The starting design is a 63-residue minibinder that lies along the β-strands of its target, Tctex1 domain-containing protein 2 from Steinernema.

Target: MQQATEKDPEAERDGFVLRPPPSLKFPKSDAKRRVERVVAEALHDKSYEASAVPQWTEEVAACVRAELADLKLPRYKFVVQVSIGEQRGQGLSINSGVFWDSDTDATVGLLYSRDTFFCQVTIYAVYSY

Starting design: PPPENLFPIKVVALFDYEKDGEIPPQKKTREVEVEKGKEVTLKIPGKLSEDEPVLLEVSIFIH

In silico complex, binder last:
């Protein structure tokens, strides 16, 4: 004989919102996949052109922010960081860091590297109550 | 030997961020030159929100 107990409306009583957040947590793997796709779509046919790079960074950032908005996560604020530079066969290391102390915040990073340029994208998803 | 006159390498970095109820998001663009074997660190100025002490850093190293 066993008894199953479900977590239910107790999470919402007395003005305290104690909802389980799993469906509303930032979906890191899905977000990375979506962002990789839109970055590649924006840049796959390009070769380095120094005068165009500022416009490319703005276009990539706009595409990424649109993807993040499509996740429908209103409790998150997003920081989108985009870096584009010339690839001349050199090695490249890009690191990013954030001070935070919550497991609800997340960071996602990716590097899109082509023969003549690289594009690094970092997303910081900051949970806001 | 590789041509050393190709350094520094220019990197355009953009930060697009939401700040405490501001619409639309703010953008900050930095253009930096990265020298061979040197690290460049870019920081967002200020905090994202009053209650979220967030320091955003991007470090770029080209070797």
């Amino acid at each position: 004989m066993q008894q199953a107990t479900e977590k239910d409306p107790e999470a919402e009583r007395d003005g305290f919102v104690l909802r389980p957040p799993p469906s509303l947590k930032f979906p890191k793997s899905d977000a990375k996949r979506r962002v990789e796709r839109v970055v590649a779509e924006a840049l796959h046919d390009k070769s380095y052109e120094a005068s165009a790079v500022p416009q490319w960074t703005e276009e990539v950032a706009a595409c990424v922010r649109a993807e993040l908005a499509d996740l429908k996560l209103p409790r998150y604020k997003f920081v989108v960081q985009v870096s584009i530079g010339e690839q001349r066969g050199q090695g490249l290391s890009i690191n990013s860091g954030v001070f935070w102390d919550s497991d609800t915040d997340a960071t996602v990073g990716l590097l899109y590297s082509r023969d003549t340029f690289f594009c690094q994208v970092t997303i910081y998803a900051v949970y806001s109550y | 030997p590789p041509p050393e006159n190709l350094f520094p390498i220019k990197v355009v970095a953009l930060f697009d961020y939401e700040k405490d109820g501001e619409i639309p998001p703010q953008k900050k663009t930095r253009e930096v030159e990265v020298e061979k074997g040197k690290e460049v660190t870019l920081k967002i100025p200020g905090k994202l929100s009053e209650d979220e002490p967030v320091l955003l850093e991007v470090s770029i190293f080209i070797h």

The binder's first strand pairs with the target through backbone hydrogen bonds: binder V12, L14, D16 and E18 meet target I84, V82, V80 and F78, respectively. Side chains from this strand reach a neighbouring target helix, where D16 and E18 form salt bridges with R65. The binder's fourth strand pairs with the target stretch from G91 to G97.

All structures and binding effects here are computed estimates, which only experiments could confirm. Each design is made from the best design so far, and its substitutions carry forward only if it improves on that design.

## Design 1: V12L

What does V12L, a longer side chain on the binder's first strand, do?

Prediction: The modelled interface is about as good as before. Valine packs on target V53 and T57, leucine on V53 and P54, and both pair with the I84 backbone. The extra carbon seems merely to trade one helix contact for another.

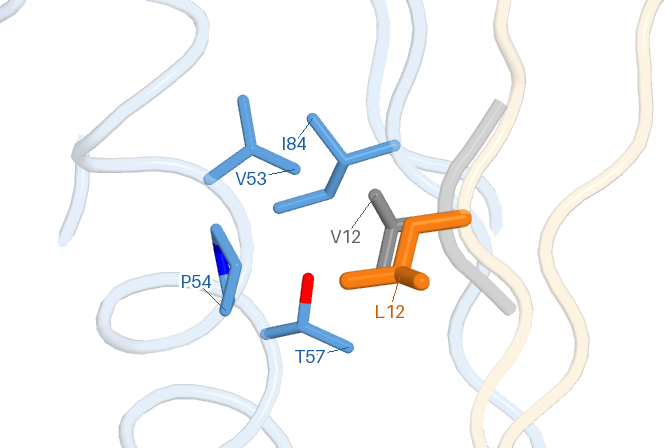
V12L beside target V53, P54, T57 and I84, with the old side chain gray, the new one orange and target residues blue. Throughout, dashed lines are the polar contacts of just the one model drawn; a bond that most other predictions lack is treated as absent in the text.

## Design 2: L6I/E52P

How does the binder fare with L6I/E52P, on its first and fourth strands?

Prediction: The modelled interface improves, and both substitutions carry forward. Isoleucine, like leucine, packs on target R88 and hydrogen-bonds to it through the backbone. Neither residue at binder position 52 steadily touches the target. The contacts do not explain the gain, and neither substitution can claim it alone.

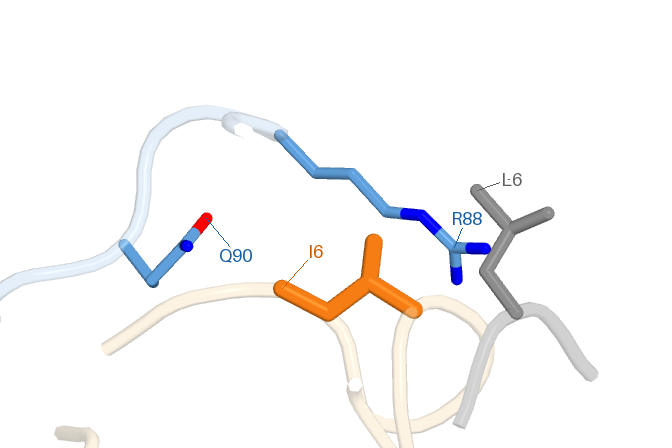
L6I with target R88 and Q90.

## Design 3: P25V/E57Q

What follows from P25V/E57Q, on the second and fourth strands?

Prediction: This pair is expected to hurt. Valine packs on target R65 as proline does, while glutamine keeps the backbone pairing with target G97 and adds packing on F99. Binder E18, however, stops packing on R65. That loss, or the removal of proline's rigidity, may contribute, but the two substitutions cannot be separated.

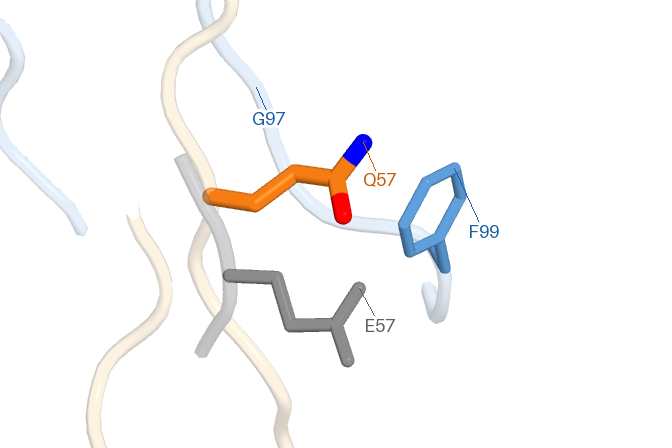
E57Q with target G97 and F99.

## Design 4: K10E

What happens when K10E reverses a charge on the first strand?

Prediction: The modelled interface improves greatly, making this the best design so far. Lysine only grazes target I84, G85 and E86. Glutamate packs on target V53, P54 and T57 and takes over the I84 backbone pairing from binder V12.

The pose shifts, and the strand slides by two residues, so binder L14 now pairs with target V80 and binder D16 with target F78. Binder I6 and I9 give up packing on target R88 and Q90, respectively, while binder F7 settles against both and E4 gains a backbone hydrogen bond to R88. A plausible inference is that this alignment fits better and that lysine disfavours it.

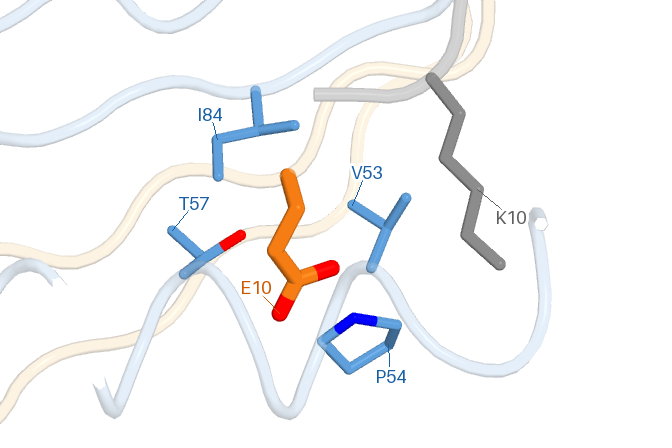
K10E with target V53, P54, T57 and I84, the old binder laid onto the new pose.

## Design 5: D16N/L55I

Does D16N/L55I, which removes a charge and reshapes a leucine, matter?

Prediction: Little net change is expected. Asparagine loses aspartate's salt bridge with target R65 but still packs there and pairs with the F78 backbone. Binder I55 pairs with the backbone of target F99, which leucine scarcely reaches. Either the salt bridge is dispensable or the gain offsets its loss.

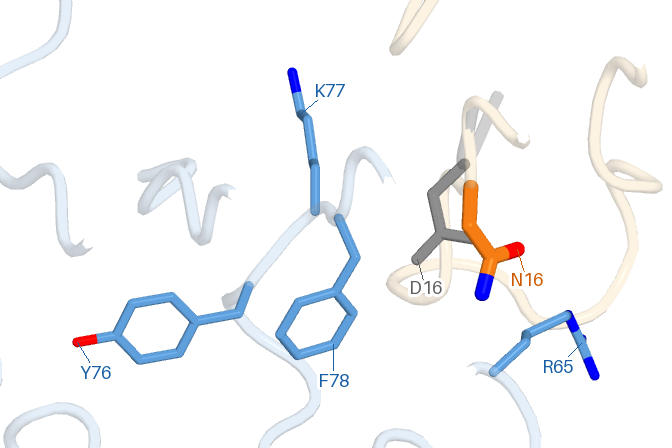
D16N with target R65, Y76, K77 and F78.

## Design 6: K27S/H63F

What about K27S/H63F, on the second strand and at the binder's C-terminus?

Prediction: The modelled interface holds steady. Serine is too short and uncharged to keep lysine's salt bridge with target E58. Phenylalanine loses histidine's hydrogen bond to target S93 but preserves the G91 backbone pairing and the packing on G91 and L92. Neither lost polar contact appears essential.

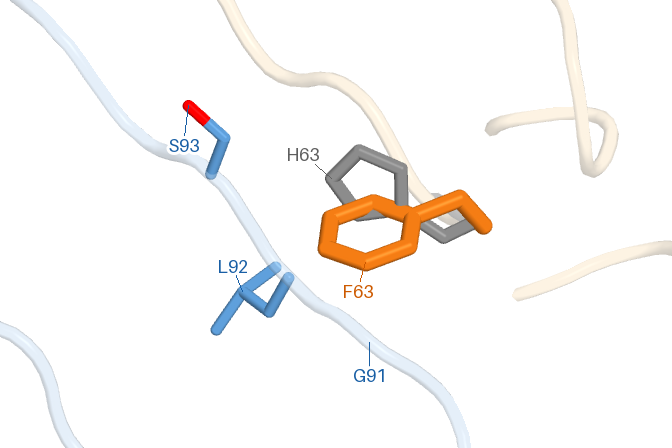
H63F with target G91, L92 and S93.

## Design 7: E10Y

How does E10Y, an aromatic ring on the first strand, compare?

Prediction: It is expected neither to help nor to hurt. Tyrosine keeps the pairing with target I84 and the packing on P54 and T57, exchanging V53 packing for a hydrogen bond to target E58. Binder position 10 apparently does not need a negative charge.

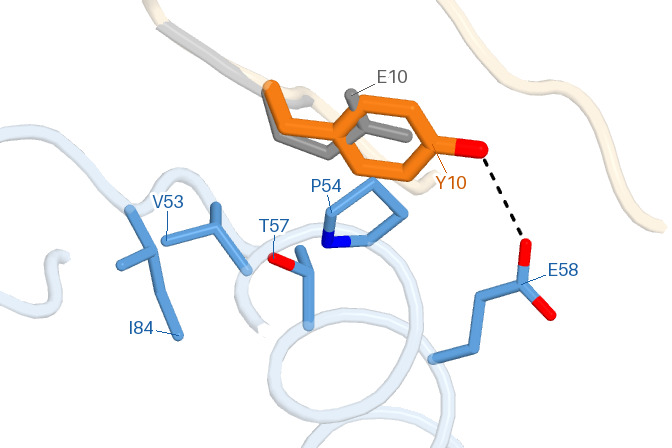
E10Y with target V53, P54, T57, E58 and I84.

## Design 8: L48V/I60F

What comes of L48V/I60F, which shrinks a third-strand residue and enlarges a fourth-strand one?

Prediction: The modelled interface is about level with the best design so far. Leucine packs on target K77, V79 and V126 and makes a backbone hydrogen bond to K77, whereas valine holds no lasting contact. Phenylalanine keeps isoleucine's packing on target I94 and also reaches S83. Loss and gain may cancel.

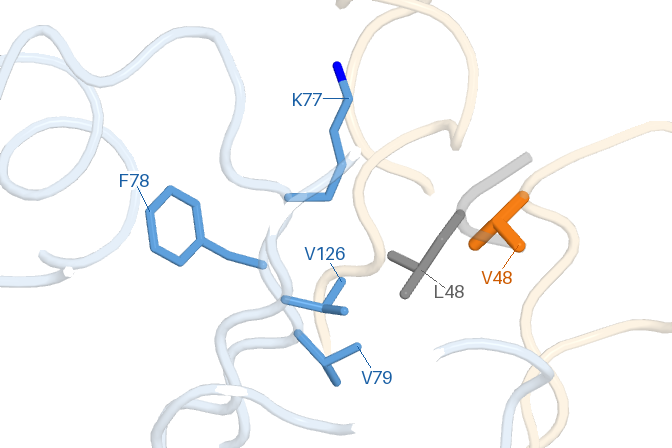
L48V with target K77, F78, V79 and V126.

## Design 9: H63F

What does H63F do by itself?

Prediction: No appreciable effect is expected. Again the hydrogen bond to target S93 disappears while the contacts with G91 and L92 remain, so either ring seems to serve. This also suggests that K27S costs little in design 6.

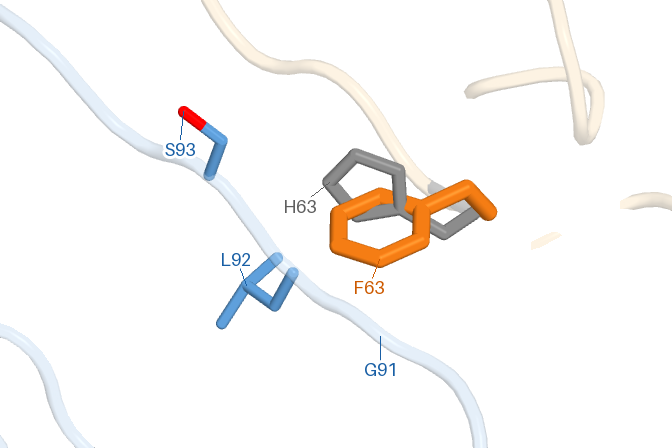
H63F with target G91, L92 and S93.

## Design 10: V11T

Does V11T, placing a hydroxyl on the first strand, make a difference?

Prediction: The modelled interface neither improves nor deteriorates. Valine only brushes the target, while the similarly shaped threonine hydrogen-bonds to target S83. Such a bond may earn little because both partners must give up bonds to water.

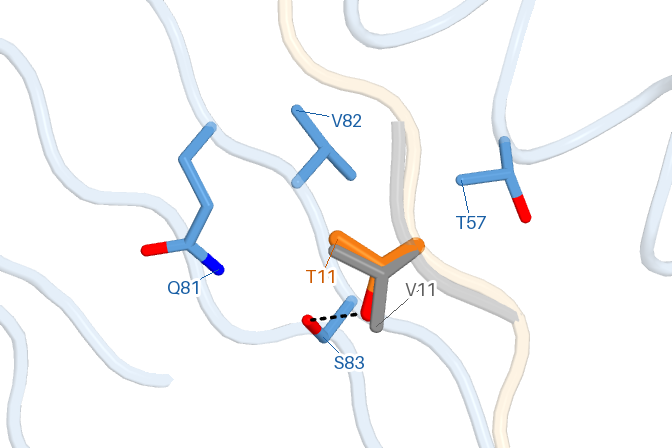
V11T with target T57, Q81, V82 and S83.

## Design 11: L56I/F61H

How do two fourth-strand substitutions, L56I/F61H, fare?

Prediction: Expected binding stays about the same. Isoleucine adds target V79 to leucine's packing on Q81 and Y124. Histidine, like phenylalanine, pairs with target S93 through the backbone, which needs no particular ring. Elsewhere, gains and losses are mixed: binder L14 picks up packing on target R65 as binder D16 drops it.

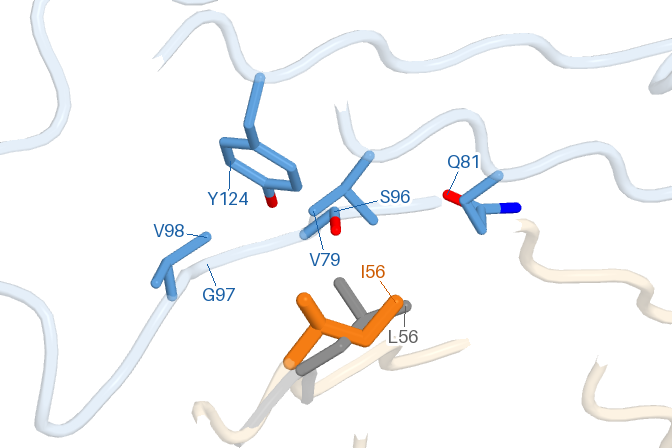
L56I with target V79, Q81, S96, G97, V98 and Y124.

## Design 12: L14I/I60M

What results from L14I/I60M, hydrophobic swaps on the first and fourth strands?

Prediction: The modelled interface is essentially as good as before. Binder I14 keeps leucine's pairing with target V80 and packing on A61, and also touches R65. Methionine rests on target I94 just as isoleucine does. Both sites seem to accept varied nonpolar shapes.

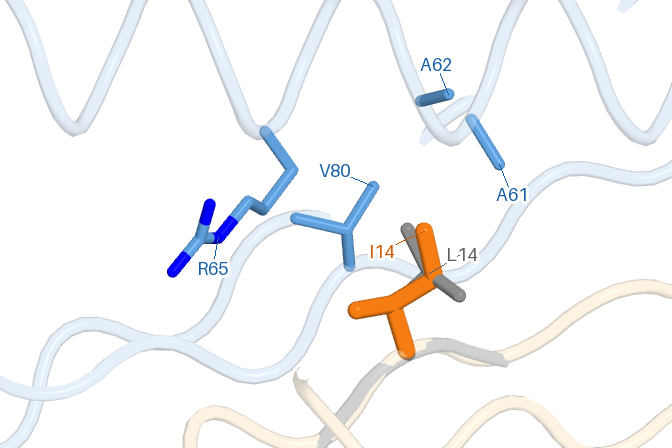
L14I with target A61, A62, R65 and V80.

## Design 13: L14I

And what does L14I do alone?

Prediction: Its expected effect is neutral. Isoleucine again adds packing on target R65, while binder D16 loses its own packing there, which may be an even trade. By comparison, I60M in design 12 also looks neutral.

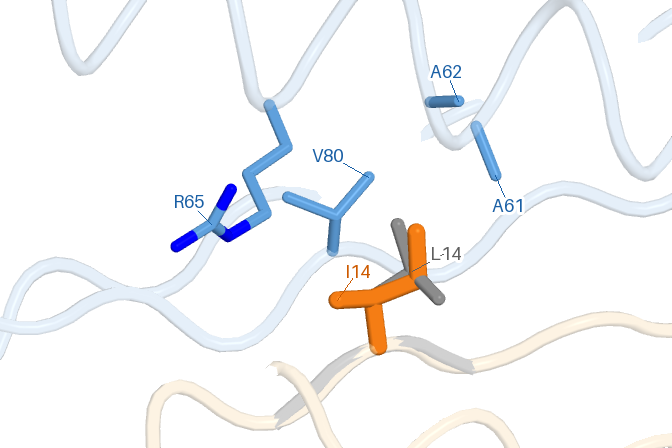
L14I with target A61, A62, R65 and V80.

## Design 14: P2T/D16Y

What is the effect of P2T/D16Y, in the opening loop and first strand?

Prediction: The modelled interface deteriorates sharply, and the binder can no longer be placed reliably. Before the change, binder P2 only skims target R88, whereas binder D16 forms a salt bridge with target R65, packs on K77 and F78, and bonds to the F78 backbone. Since the small asparagine is tolerated in design 5, tyrosine's bulk is a plausible cause, though P2T cannot be excluded.

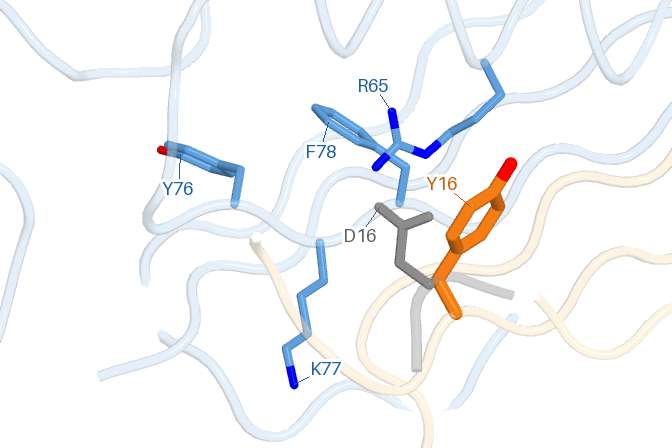
D16Y with target R65, Y76, K77 and F78, the variant laid onto the earlier design's pose.

## Design 15: E10K/S49R

What if E10K/S49R puts positive charges on the first and third strands?

Prediction: The pair is expected to hurt badly. Arginine forms a salt bridge with target D105 and packs on V126 and Y129, where serine merely grazes K77. But lysine loses glutamate's helix packing and pairing with target I84. The pose shifts: binder V12 returns to target V53, and binder F7 leaves target R88 and Q90. This mirrors design 4, making lysine the likelier cause.

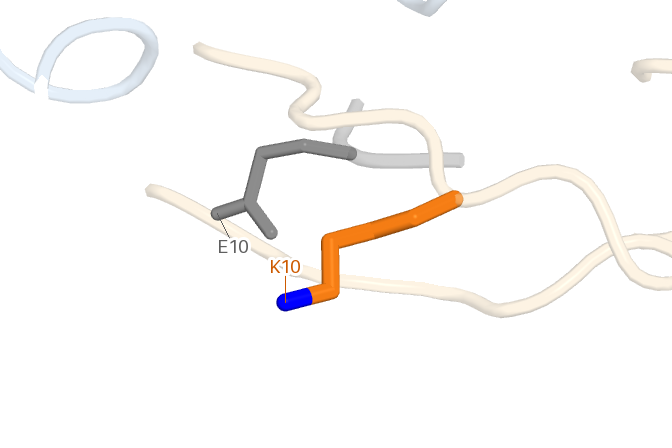
E10K, with the old binder laid onto the new pose and no target residue close enough to be drawn.

## Design 16: E10Q/F61Y

How does the binder respond to E10Q/F61Y, which removes a charge and adds a hydroxyl?

Prediction: The modelled interface holds its ground. Glutamine reproduces glutamate's contacts with target V53, P54, T57 and I84, and tyrosine keeps the pairing with target S93. With glutamate, glutamine and tyrosine all accepted, avoiding lysine at binder position 10 appears to matter more than being acidic.

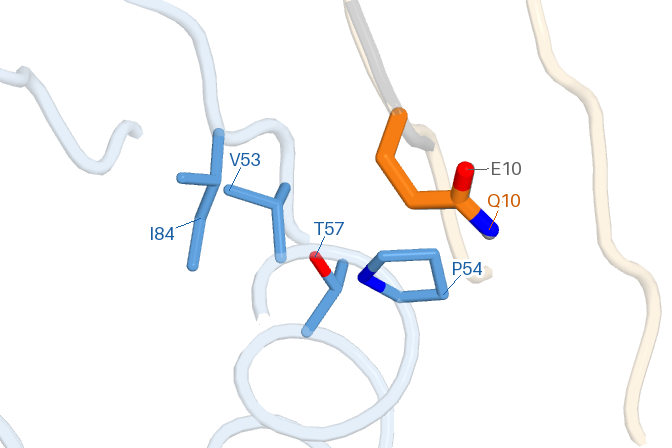
E10Q with target V53, P54, T57 and I84.

## Design 17: E57Y/F61Y

What do two tyrosines on the fourth strand, E57Y/F61Y, bring?

Prediction: They are expected to change little. Binder positions 57 and 61 pair with the backbones of target G97 and S93 both before and after. Neither ring gains a steady contact, which probably explains the indifference.

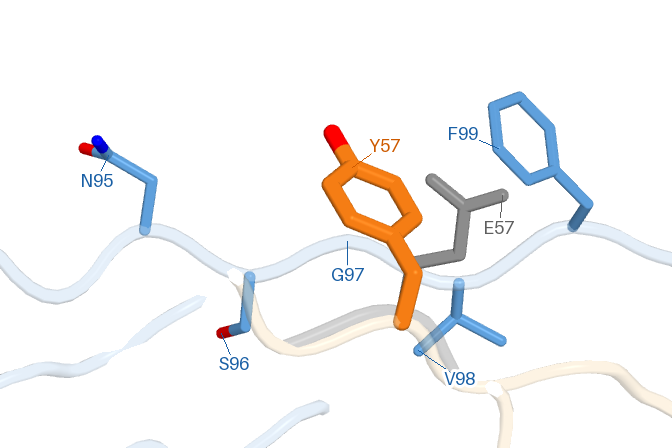
E57Y with target N95, S96, G97, V98 and F99.

## Design 18: P24K/P52E

What happens with P24K/P52E, which replaces prolines on the second and fourth strands with charged residues?

Prediction: The modelled interface improves, and both substitutions are kept. Binder position 24 has no steady target contact either way. Unlike proline, binder E52 forms a salt bridge with target K77, a contact it lacks in the starting pose. Meanwhile binder L48 stops packing on target K77 and V79, and binder D16 on target R65. The new charge pair may explain the gain, but P24K could contribute.

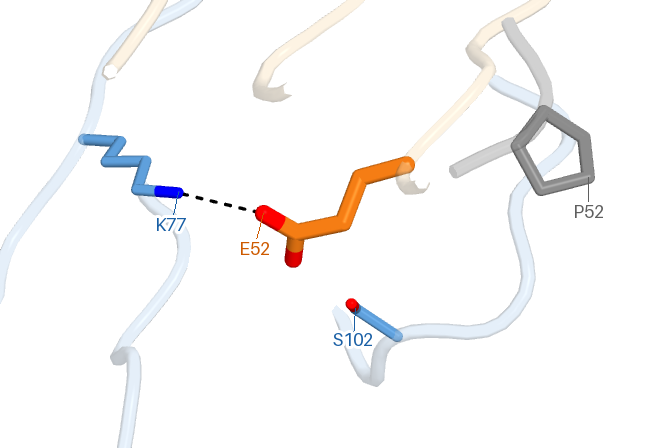
P52E with target K77 and S102, the old binder laid onto the new pose.

## What this target wants

Design 18 is the best overall, with a confidently modelled interface predicted to be far better than the starting one. It carries L6I/K10E/P24K, with position 52 back to its original glutamate.

Final design: PPPENIFPIEVVALFDYEKDGEIKPQKKTREVEVEKGKEVTLKIPGKLSEDEPVLLEVSIFIH

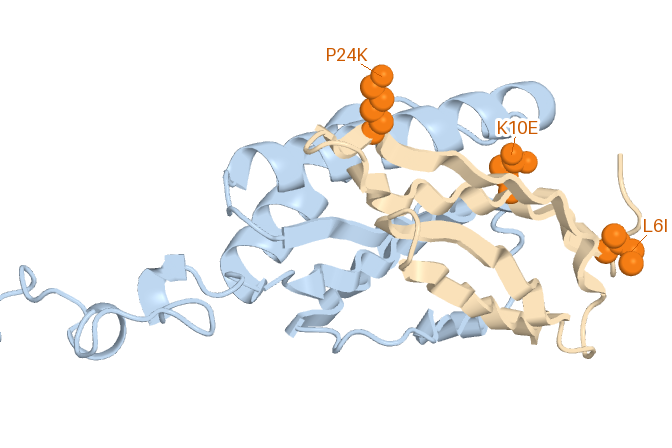
The whole final complex, with the target pale blue, the binder pale orange and side chains that differ from the start as orange spheres.

The predictions favor a binder that pairs with two target strands. On one side, binder positions 10, 12, 14 and 16 meet target I84, V82, V80 and F78. Position 10 suits glutamate, glutamine or tyrosine against the helix. Positions 12 and 14 suit aliphatic side chains near target T57 and A61, and position 16 a small polar one near target R65. Binder F7 covers target R88 and Q90, while acidic binder E18 and E52 complement target K77.

On the other side, binder positions 55, 57, 59, 61 and 63 pair with target F99 through G91. These bonds use the backbone, and several side chains are tolerated, with hydrophobic residues at binder positions 56 and 60 supplying packing.

Above all, the predictions argue against lysine at binder position 10. They also warn against P2T/D16Y and P25V/E57Q, though only as pairs. An added side-chain contact often brings no modelled benefit, and the largest predicted gain comes with a change in how the strands line up.